# Redesigning a nanobody against a DUF982 protein

The target was a DUF982 domain-containing protein from the Rhizobium/Agrobacterium group.

Target sequence: MATGDWEKPVIIALPGFAHREVAGPFEALALLNEGWPTMAGAPFIKAKVACRAALEDRITPEQARRDFERAAREASRFQR

Starting nanobody, numbered sequentially along the chain: EVQLQESGGGLVQAGGSLRLSCAASGSTLSNNSVGWYRQAPGKQREVVAVIMSAGETFYVDSVKGRFTISRDNAKNTVYLQMNSLKPEDTAVYYCNVYNRNSEFGREWGKGTLVTVSS

All structures and binding outcomes here were computed by a model, not measured.

## Candidate 1: Phe58→Ile

Phe58, in the nanobody's CDR2, rested against the target's Phe26, Leu29, Arg52 and Leu55. With isoleucine there, the design was far superior by the score and became the incumbent.

Ile58 packed against target Arg52, Leu55 and Glu56. That glutamate also gained a backbone hydrogen bond with framework Asp61 and a salt bridge with framework Lys64. The smaller side chain probably let this edge of the nanobody settle closer.

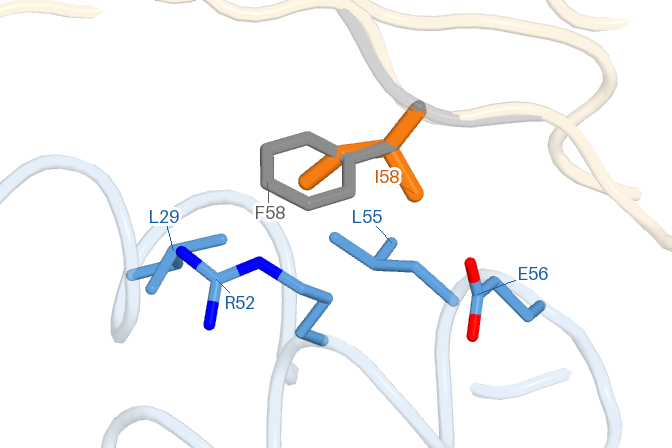
Phe58→Ile beside target Leu29, Arg52, Leu55 and Glu56, with the old binder laid onto the new pose (old side chain gray, new one orange, target residues blue). Only one of the repeated predictions is pictured each time, with dashes for its possible hydrogen bonds; only those that persist from model to model count as bonds in the text.

## Candidate 2: Arg106→Lys

In CDR3, Arg106 formed salt bridges with the target's Asp5 and Glu27. The change to lysine was predicted to weaken binding.

Lys106 held no lasting contact, and the nanobody's Tyr98 lost its interactions with target Arg20, Ala30 and Leu31. Charge alone seemed insufficient, perhaps because lysine lacks arginine's reach and broad hydrogen-bonding tip.

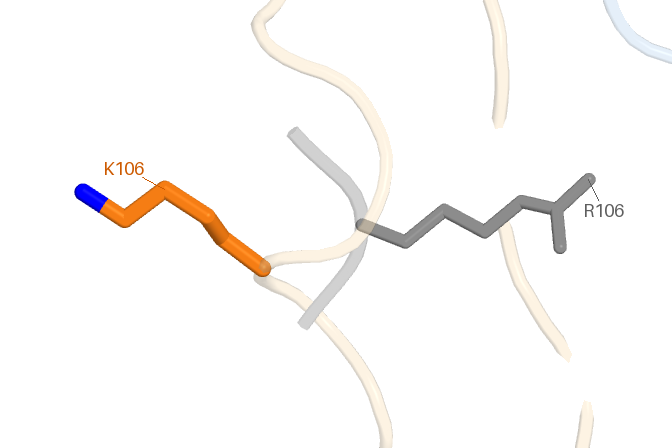
Arg106→Lys, with the old binder laid onto the new pose and no target residue near enough to draw.

## Candidate 3: Gly35→Val

Gly35, in CDR1, only grazed the target's Phe26. The valine version underperformed the incumbent in silico.

Val35 did pack against Phe26, but the nanobody's Met52 lost that ring, and its Tyr98 and Arg100 lost hydrogen bonds to target Arg20. The added side chain may have occupied space that Phe26 needed.

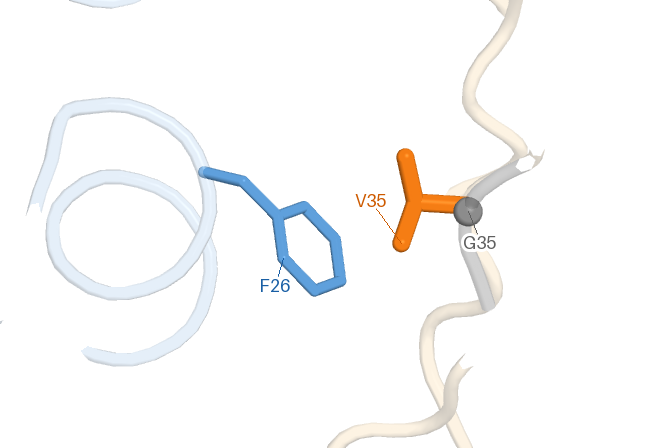
Gly35→Val next to target Phe26.

## Candidate 4: Met52→His

CDR2's Met52 lay across the target's Phe26, Leu29 and Ala30. Histidine made the nanobody much less likely to bind, by the model.

No reliable pose emerged. A stiff, polar ring was plausibly a poor substitute for flexible methionine on this hydrophobic stretch of helix.

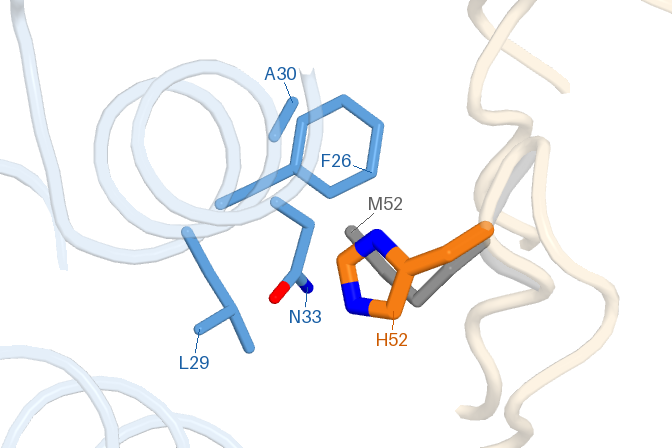
Met52→His with target Phe26, Leu29, Ala30 and Asn33.

## Candidate 5: Gly35→Trp

Here tryptophan replaced the glycine that lightly brushed target Phe26. By the score, the result was far inferior.

The nanobody adopted a different pose, with Trp35 against target Arg20, Glu27, Ala30 and Leu31. Taken with the valine result, this suggested that the original arrangement had little room at position 35.

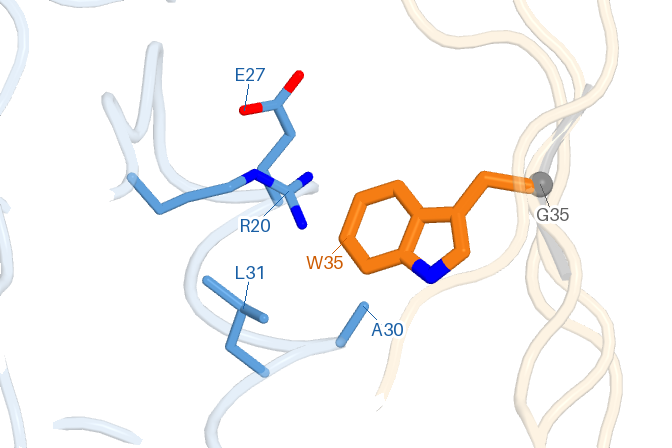
Gly35→Trp among target Arg20, Glu27, Ala30 and Leu31, with the old binder laid onto the new pose.

## Candidate 6: Val50→Glu and Arg100→His

Val50, in CDR2, touched the target's Phe26. Arg100, in CDR3, packed against target Phe17 and Glu34 and made hydrogen bonds with Gly16, Arg20 and Glu34. Together, the changes were predicted to weaken binding sharply.

The model could not place the nanobody with confidence. Burying a charge beside Phe26 would probably be costly, but neither change was tested alone.

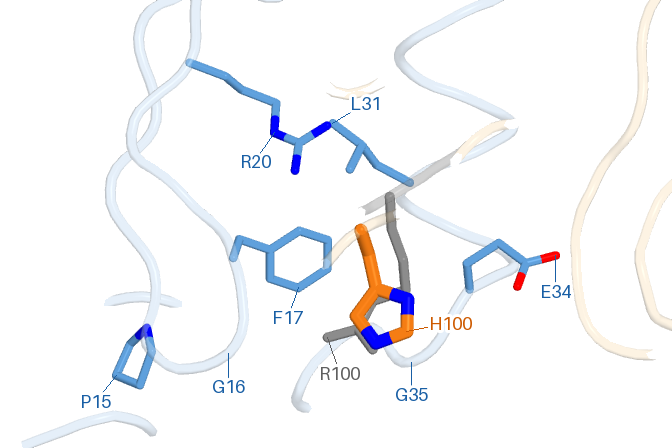
Arg100→His near target residues including Gly16, Phe17, Arg20 and Glu34.

## Candidate 7: Ser33→Thr

Ser33 of CDR1 sat against the target's Phe26. Threonine, a methyl group larger, proved inferior by the score.

Thr33 reached both Phe26 and Ala30, while the nanobody's Met52 lost those same partners and its Asp61 lost the backbone bond to target Glu56. The extra bulk appeared to displace useful contacts.

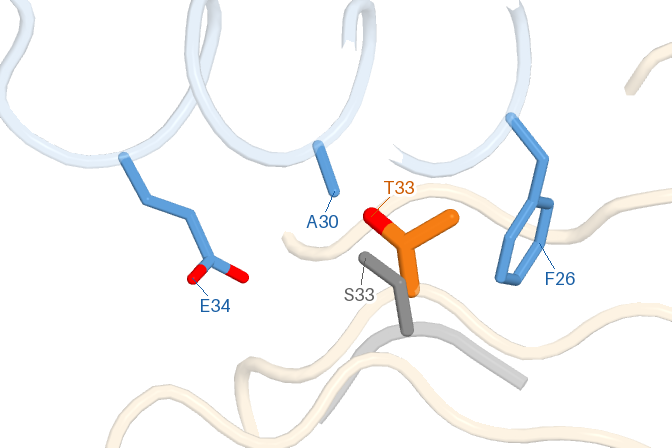
Ser33→Thr beside target Phe26, Ala30 and Glu34.

## Candidate 8: Ser33→Gly

This change removed the serine side chain that met target Phe26. In silico, the candidate underperformed by a wide margin.

Gly33 only skimmed target Phe26 and Glu34, and the nanobody's Tyr98 lost contact with target Arg20 and Leu31. A small side chain here probably filled a gap or steadied the loop.

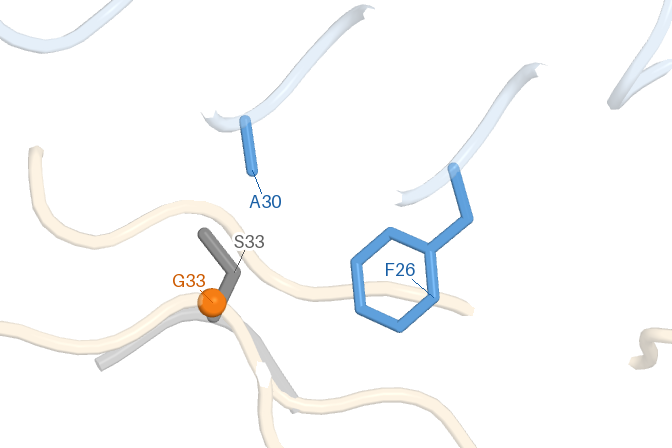
Ser33→Gly with target Phe26 and Ala30.

## Candidate 9: Val50→Leu

Val50, packed against target Phe26, was lengthened to leucine. The model judged this design far less likely to bind.

Leu50 still touched Phe26, but the nanobody's Ser33 and Met52 no longer did, and framework Arg45 lost target Ala2. Even a hydrophobic replacement seemed to disturb the snug fit around the ring.

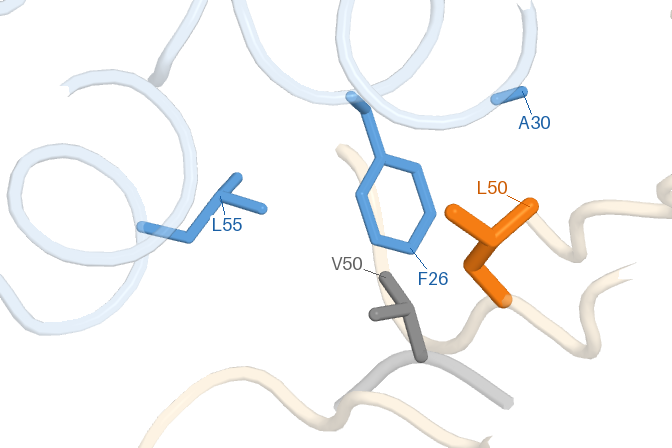
Val50→Leu near target Phe26, Ala30 and Leu55.

## Candidate 10: Ser53→Thr

In CDR2, Ser53 formed a hydrogen bond with the target's Glu34. Threonine left predicted binding essentially unchanged, so serine stayed.

Thr53 kept the bond and added packing against Glu34. The hydroxyl common to both residues probably did the useful work.

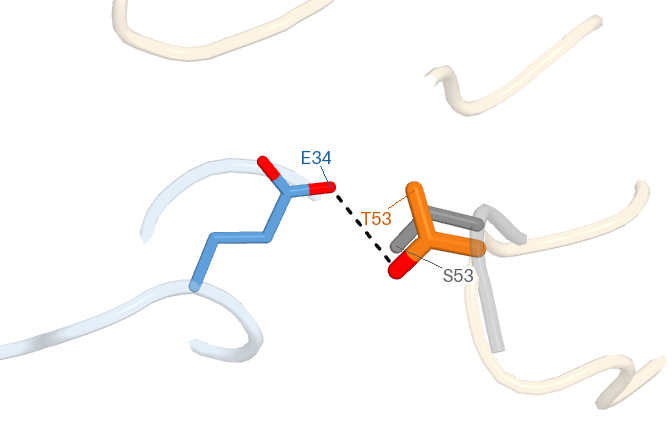
Ser53→Thr beside target Glu34.

## Candidate 11: Ser33→Gln and Tyr98→Val

Ser33 contacted target Phe26, while CDR3's Tyr98 hydrogen-bonded to target Arg20 and spread over Phe26, Glu27, Ala30 and Leu31. The pair of changes underperformed in silico.

Gln33 bonded to the backbone of Phe26 and Ala30, but the nanobody's Met52 lost both residues, as it had with Thr33. Val98 fell short of Arg20 and Leu31. Crowding at one position or lost coverage at the other could have been responsible.

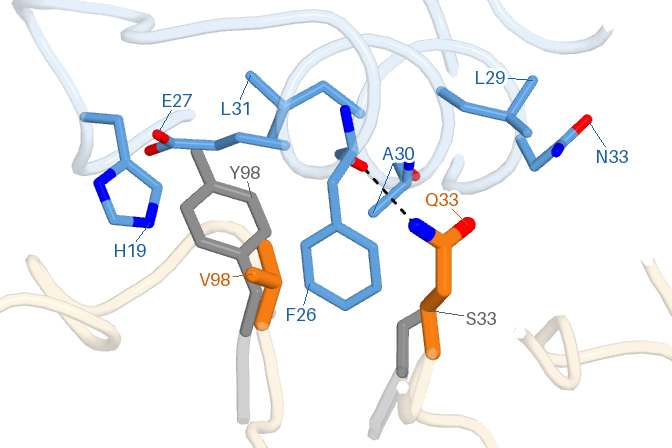
Tyr98→Val and Ser33→Gln around target residues including Phe26, Glu27, Ala30 and Leu31.

## Candidate 12: Val50→Tyr

Tyrosine took the place of the valine adjoining target Phe26. This was predicted to weaken binding greatly.

The model found no convincing pose. If leucine was already too large for the space, an aromatic ring would presumably fit no better.

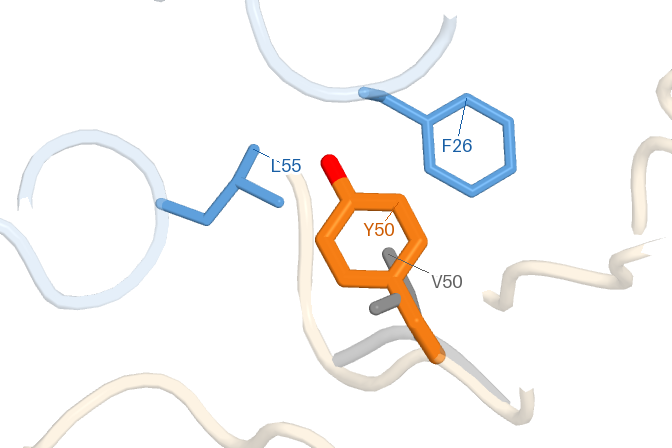
Val50→Tyr with target Phe26 and Leu55.

## Candidate 13: Ser33→Ala and Arg100→Pro

Ser33 leaned on target Phe26, and Arg100 engaged target Gly16, Phe17, Arg20 and Glu34. The combination outperformed the incumbent in silico, and both changes were kept.

Ala33 still met Phe26. Pro100 retained the backbone bond to Arg20 and packed against target Ala30, Leu31 and Glu34, while the nanobody's Arg106 gained packing with target Phe26 and Glu27. Alanine may have suited the tight, nonpolar spot, and proline may have stiffened CDR3, but their contributions could not be separated.

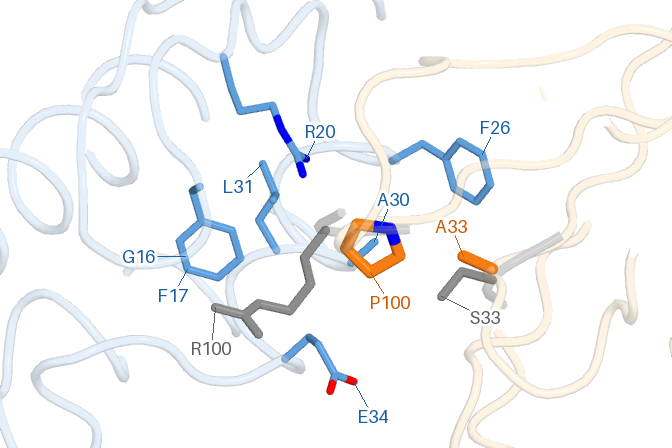
Arg100→Pro and Ser33→Ala with target residues including Arg20, Phe26, Ala30, Leu31 and Glu34.

## Candidate 14: Asn96→Tyr

Asn96, at the base of CDR3, made only glancing contact with target Phe26. Tyrosine was predicted to strengthen binding, making this the new incumbent.

Tyr96 packed against Phe26 and hydrogen-bonded to target Glu27, pairing a ring with the aromatic residue and a hydroxyl with the acidic one. That likely outweighed losses elsewhere, including the salt bridge from the nanobody's Arg106 to target Asp5.

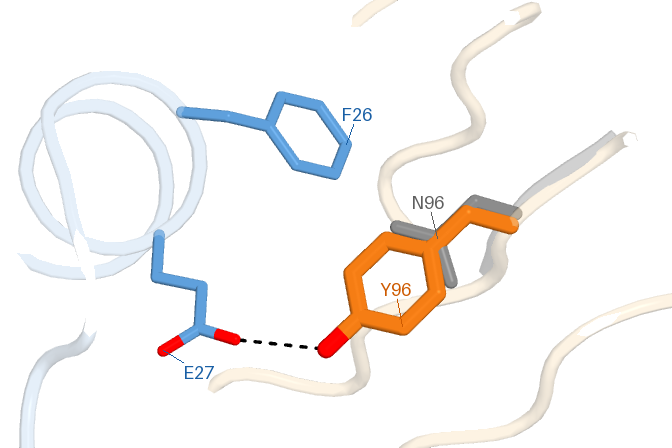
Asn96→Tyr beside target Phe26 and Glu27.

## Candidate 15: Glu103→Tyr

CDR3's Glu103 hardly reached the target's His19 and Arg20. By the score, tyrosine was about level with it and was not adopted.

Tyr103 packed against His19, but this contact, probably a peripheral one, seemed to add little.

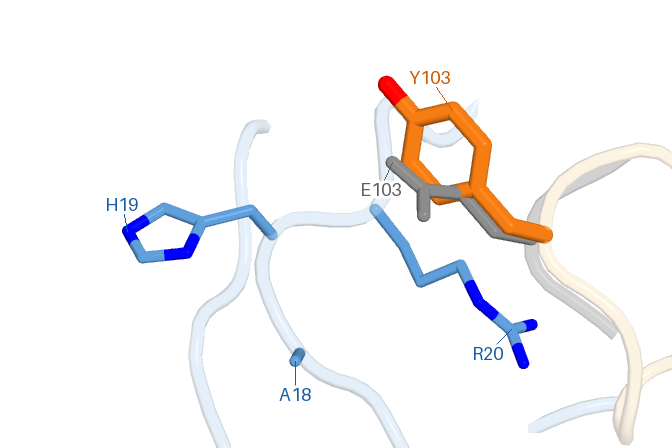
Glu103→Tyr near target Ala18, His19 and Arg20.

## Candidate 16: Ile58→Ser and Tyr98→Asn

Ile58 touched target Arg52, Leu55 and Glu56, and Tyr98 now covered target Phe26, Glu27 and Ala30. With both replaced, the nanobody was much less likely to bind, by the model.

Ser58 hydrogen-bonded to target Arg52 and Glu56 but gave up Leu55, and Asn98 lost Ala30. Framework Asp61 also parted from target Glu56 and Arg58. The new polar bonds apparently did not repay the lost packing, though the changes' individual shares were unknown.

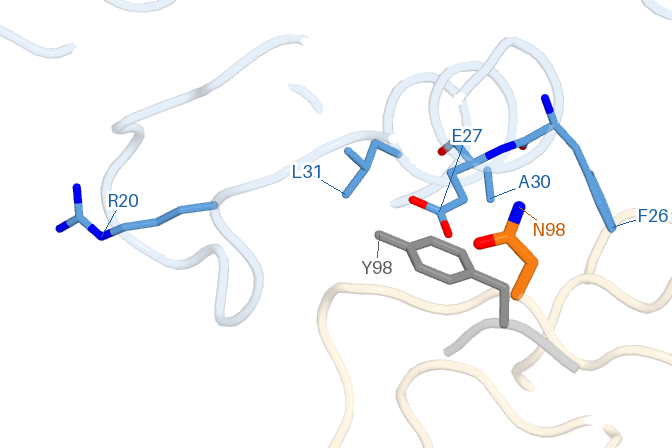
Tyr98→Asn with target Arg20, Phe26, Glu27, Ala30 and Leu31.

## Candidate 17: Asn101→Glu and Ser102→Leu

These CDR3 residues both lay at the fringe of target Arg20, with Asn101 also brushing target Glu34. The candidate performed about as well as the incumbent in silico, and neither change was retained.

Glu101 made a backbone hydrogen bond to Arg20 but brought its negative charge close to Glu34, effects that may have cancelled. Leu102 remained barely engaged.

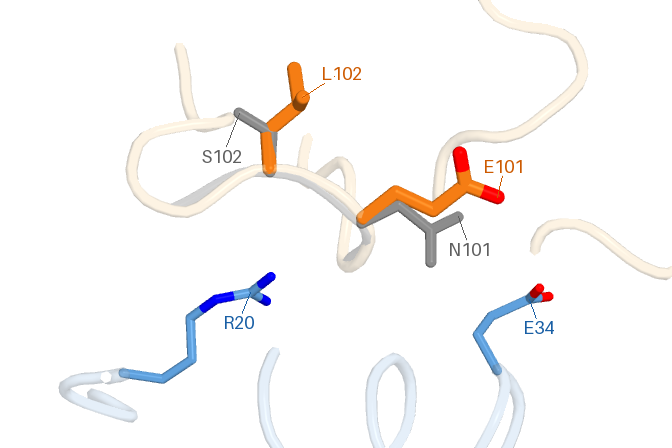
Asn101→Glu and Ser102→Leu near target Arg20 and Glu34.

## Candidate 18: Ile58→Phe

Ile58, nestled against target Arg52, Leu55 and Glu56, was changed back to phenylalanine. The reversion was inferior by the score.

Phe58 kept those partners and added target Leu29, yet framework Asp61 and Lys64 lost contacts with target Glu56. This supported the idea that a ring here held the neighbouring framework away.

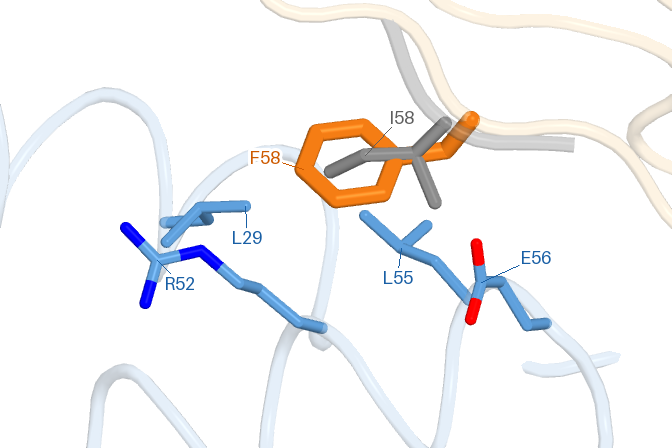
Ile58→Phe among target Leu29, Arg52, Leu55 and Glu56.

## Candidate 19: Ile58→Tyr and Glu103→Pro

Ile58 packed against target Arg52, Leu55 and Glu56, whereas Glu103 sat loosely by target His19 and Arg20. The two changes were predicted to weaken binding.

Pro103 touched Arg20, and Tyr58 touched only target Leu29 and Arg52. The nanobody's own Glu56 lost its salt bridge to target Arg52, and its Asp61 again lost the backbone bond to target Glu56. The resemblance to Phe58 pointed to the ring, although proline could have contributed.

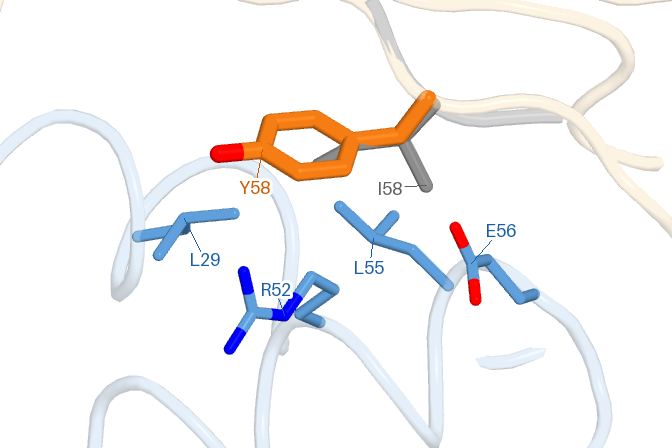
Ile58→Tyr beside target Leu29, Arg52, Leu55 and Glu56.

## The final design

Candidate 14 was the best overall, carrying Ser33→Ala, Phe58→Ile, Asn96→Tyr and Arg100→Pro. It far outperformed the starting nanobody in silico, with a confidently predicted interface.

Final sequence: EVQLQESGGGLVQAGGSLRLSCAASGSTLSNNAVGWYRQAPGKQREVVAVIMSAGETIYVDSVKGRFTISRDNAKNTVYLQMNSLKPEDTAVYYCYVYNPNSEFGREWGKGTLVTVSS

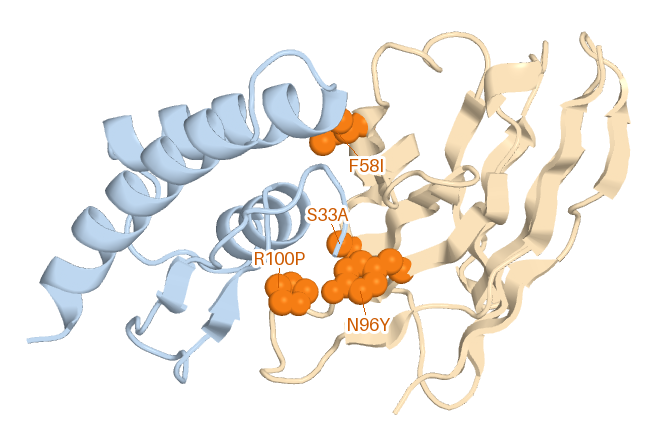
The whole final complex, with the target pale blue, the nanobody pale orange and side chains that differ from the start as orange spheres.

## What this target wants from a binder

The predictions favored a close fit around the target's Phe26 and its helix. On the nanobody, that meant a small side chain at 33, glycine at 35, compact Val50 and flexible Met52. Tyr96 suited target Phe26 and Glu27 together, while Tyr98 and Pro100 extended the packing along the helix.

At the target's Arg52, Leu55 and Glu56, the model preferred a medium-sized aliphatic residue, the nanobody's Ile58, with framework Asp61 and Lys64 close enough to engage. The favored design also paired nanobody Arg106 with target Glu27, nanobody Glu56 with target Arg52, and a hydroxyl at 53 with target Glu34.

The predictions argued against extra bulk at nanobody positions 33, 35 and 50, glycine at 33, histidine at 52, rings at 58 and lysine at 106. Designs that shrank Tyr98 also fared worse, though always alongside another change, and changes at 101 to 103 brought no predicted gain. A new contact often failed to help when it cost the neighbouring residues theirs.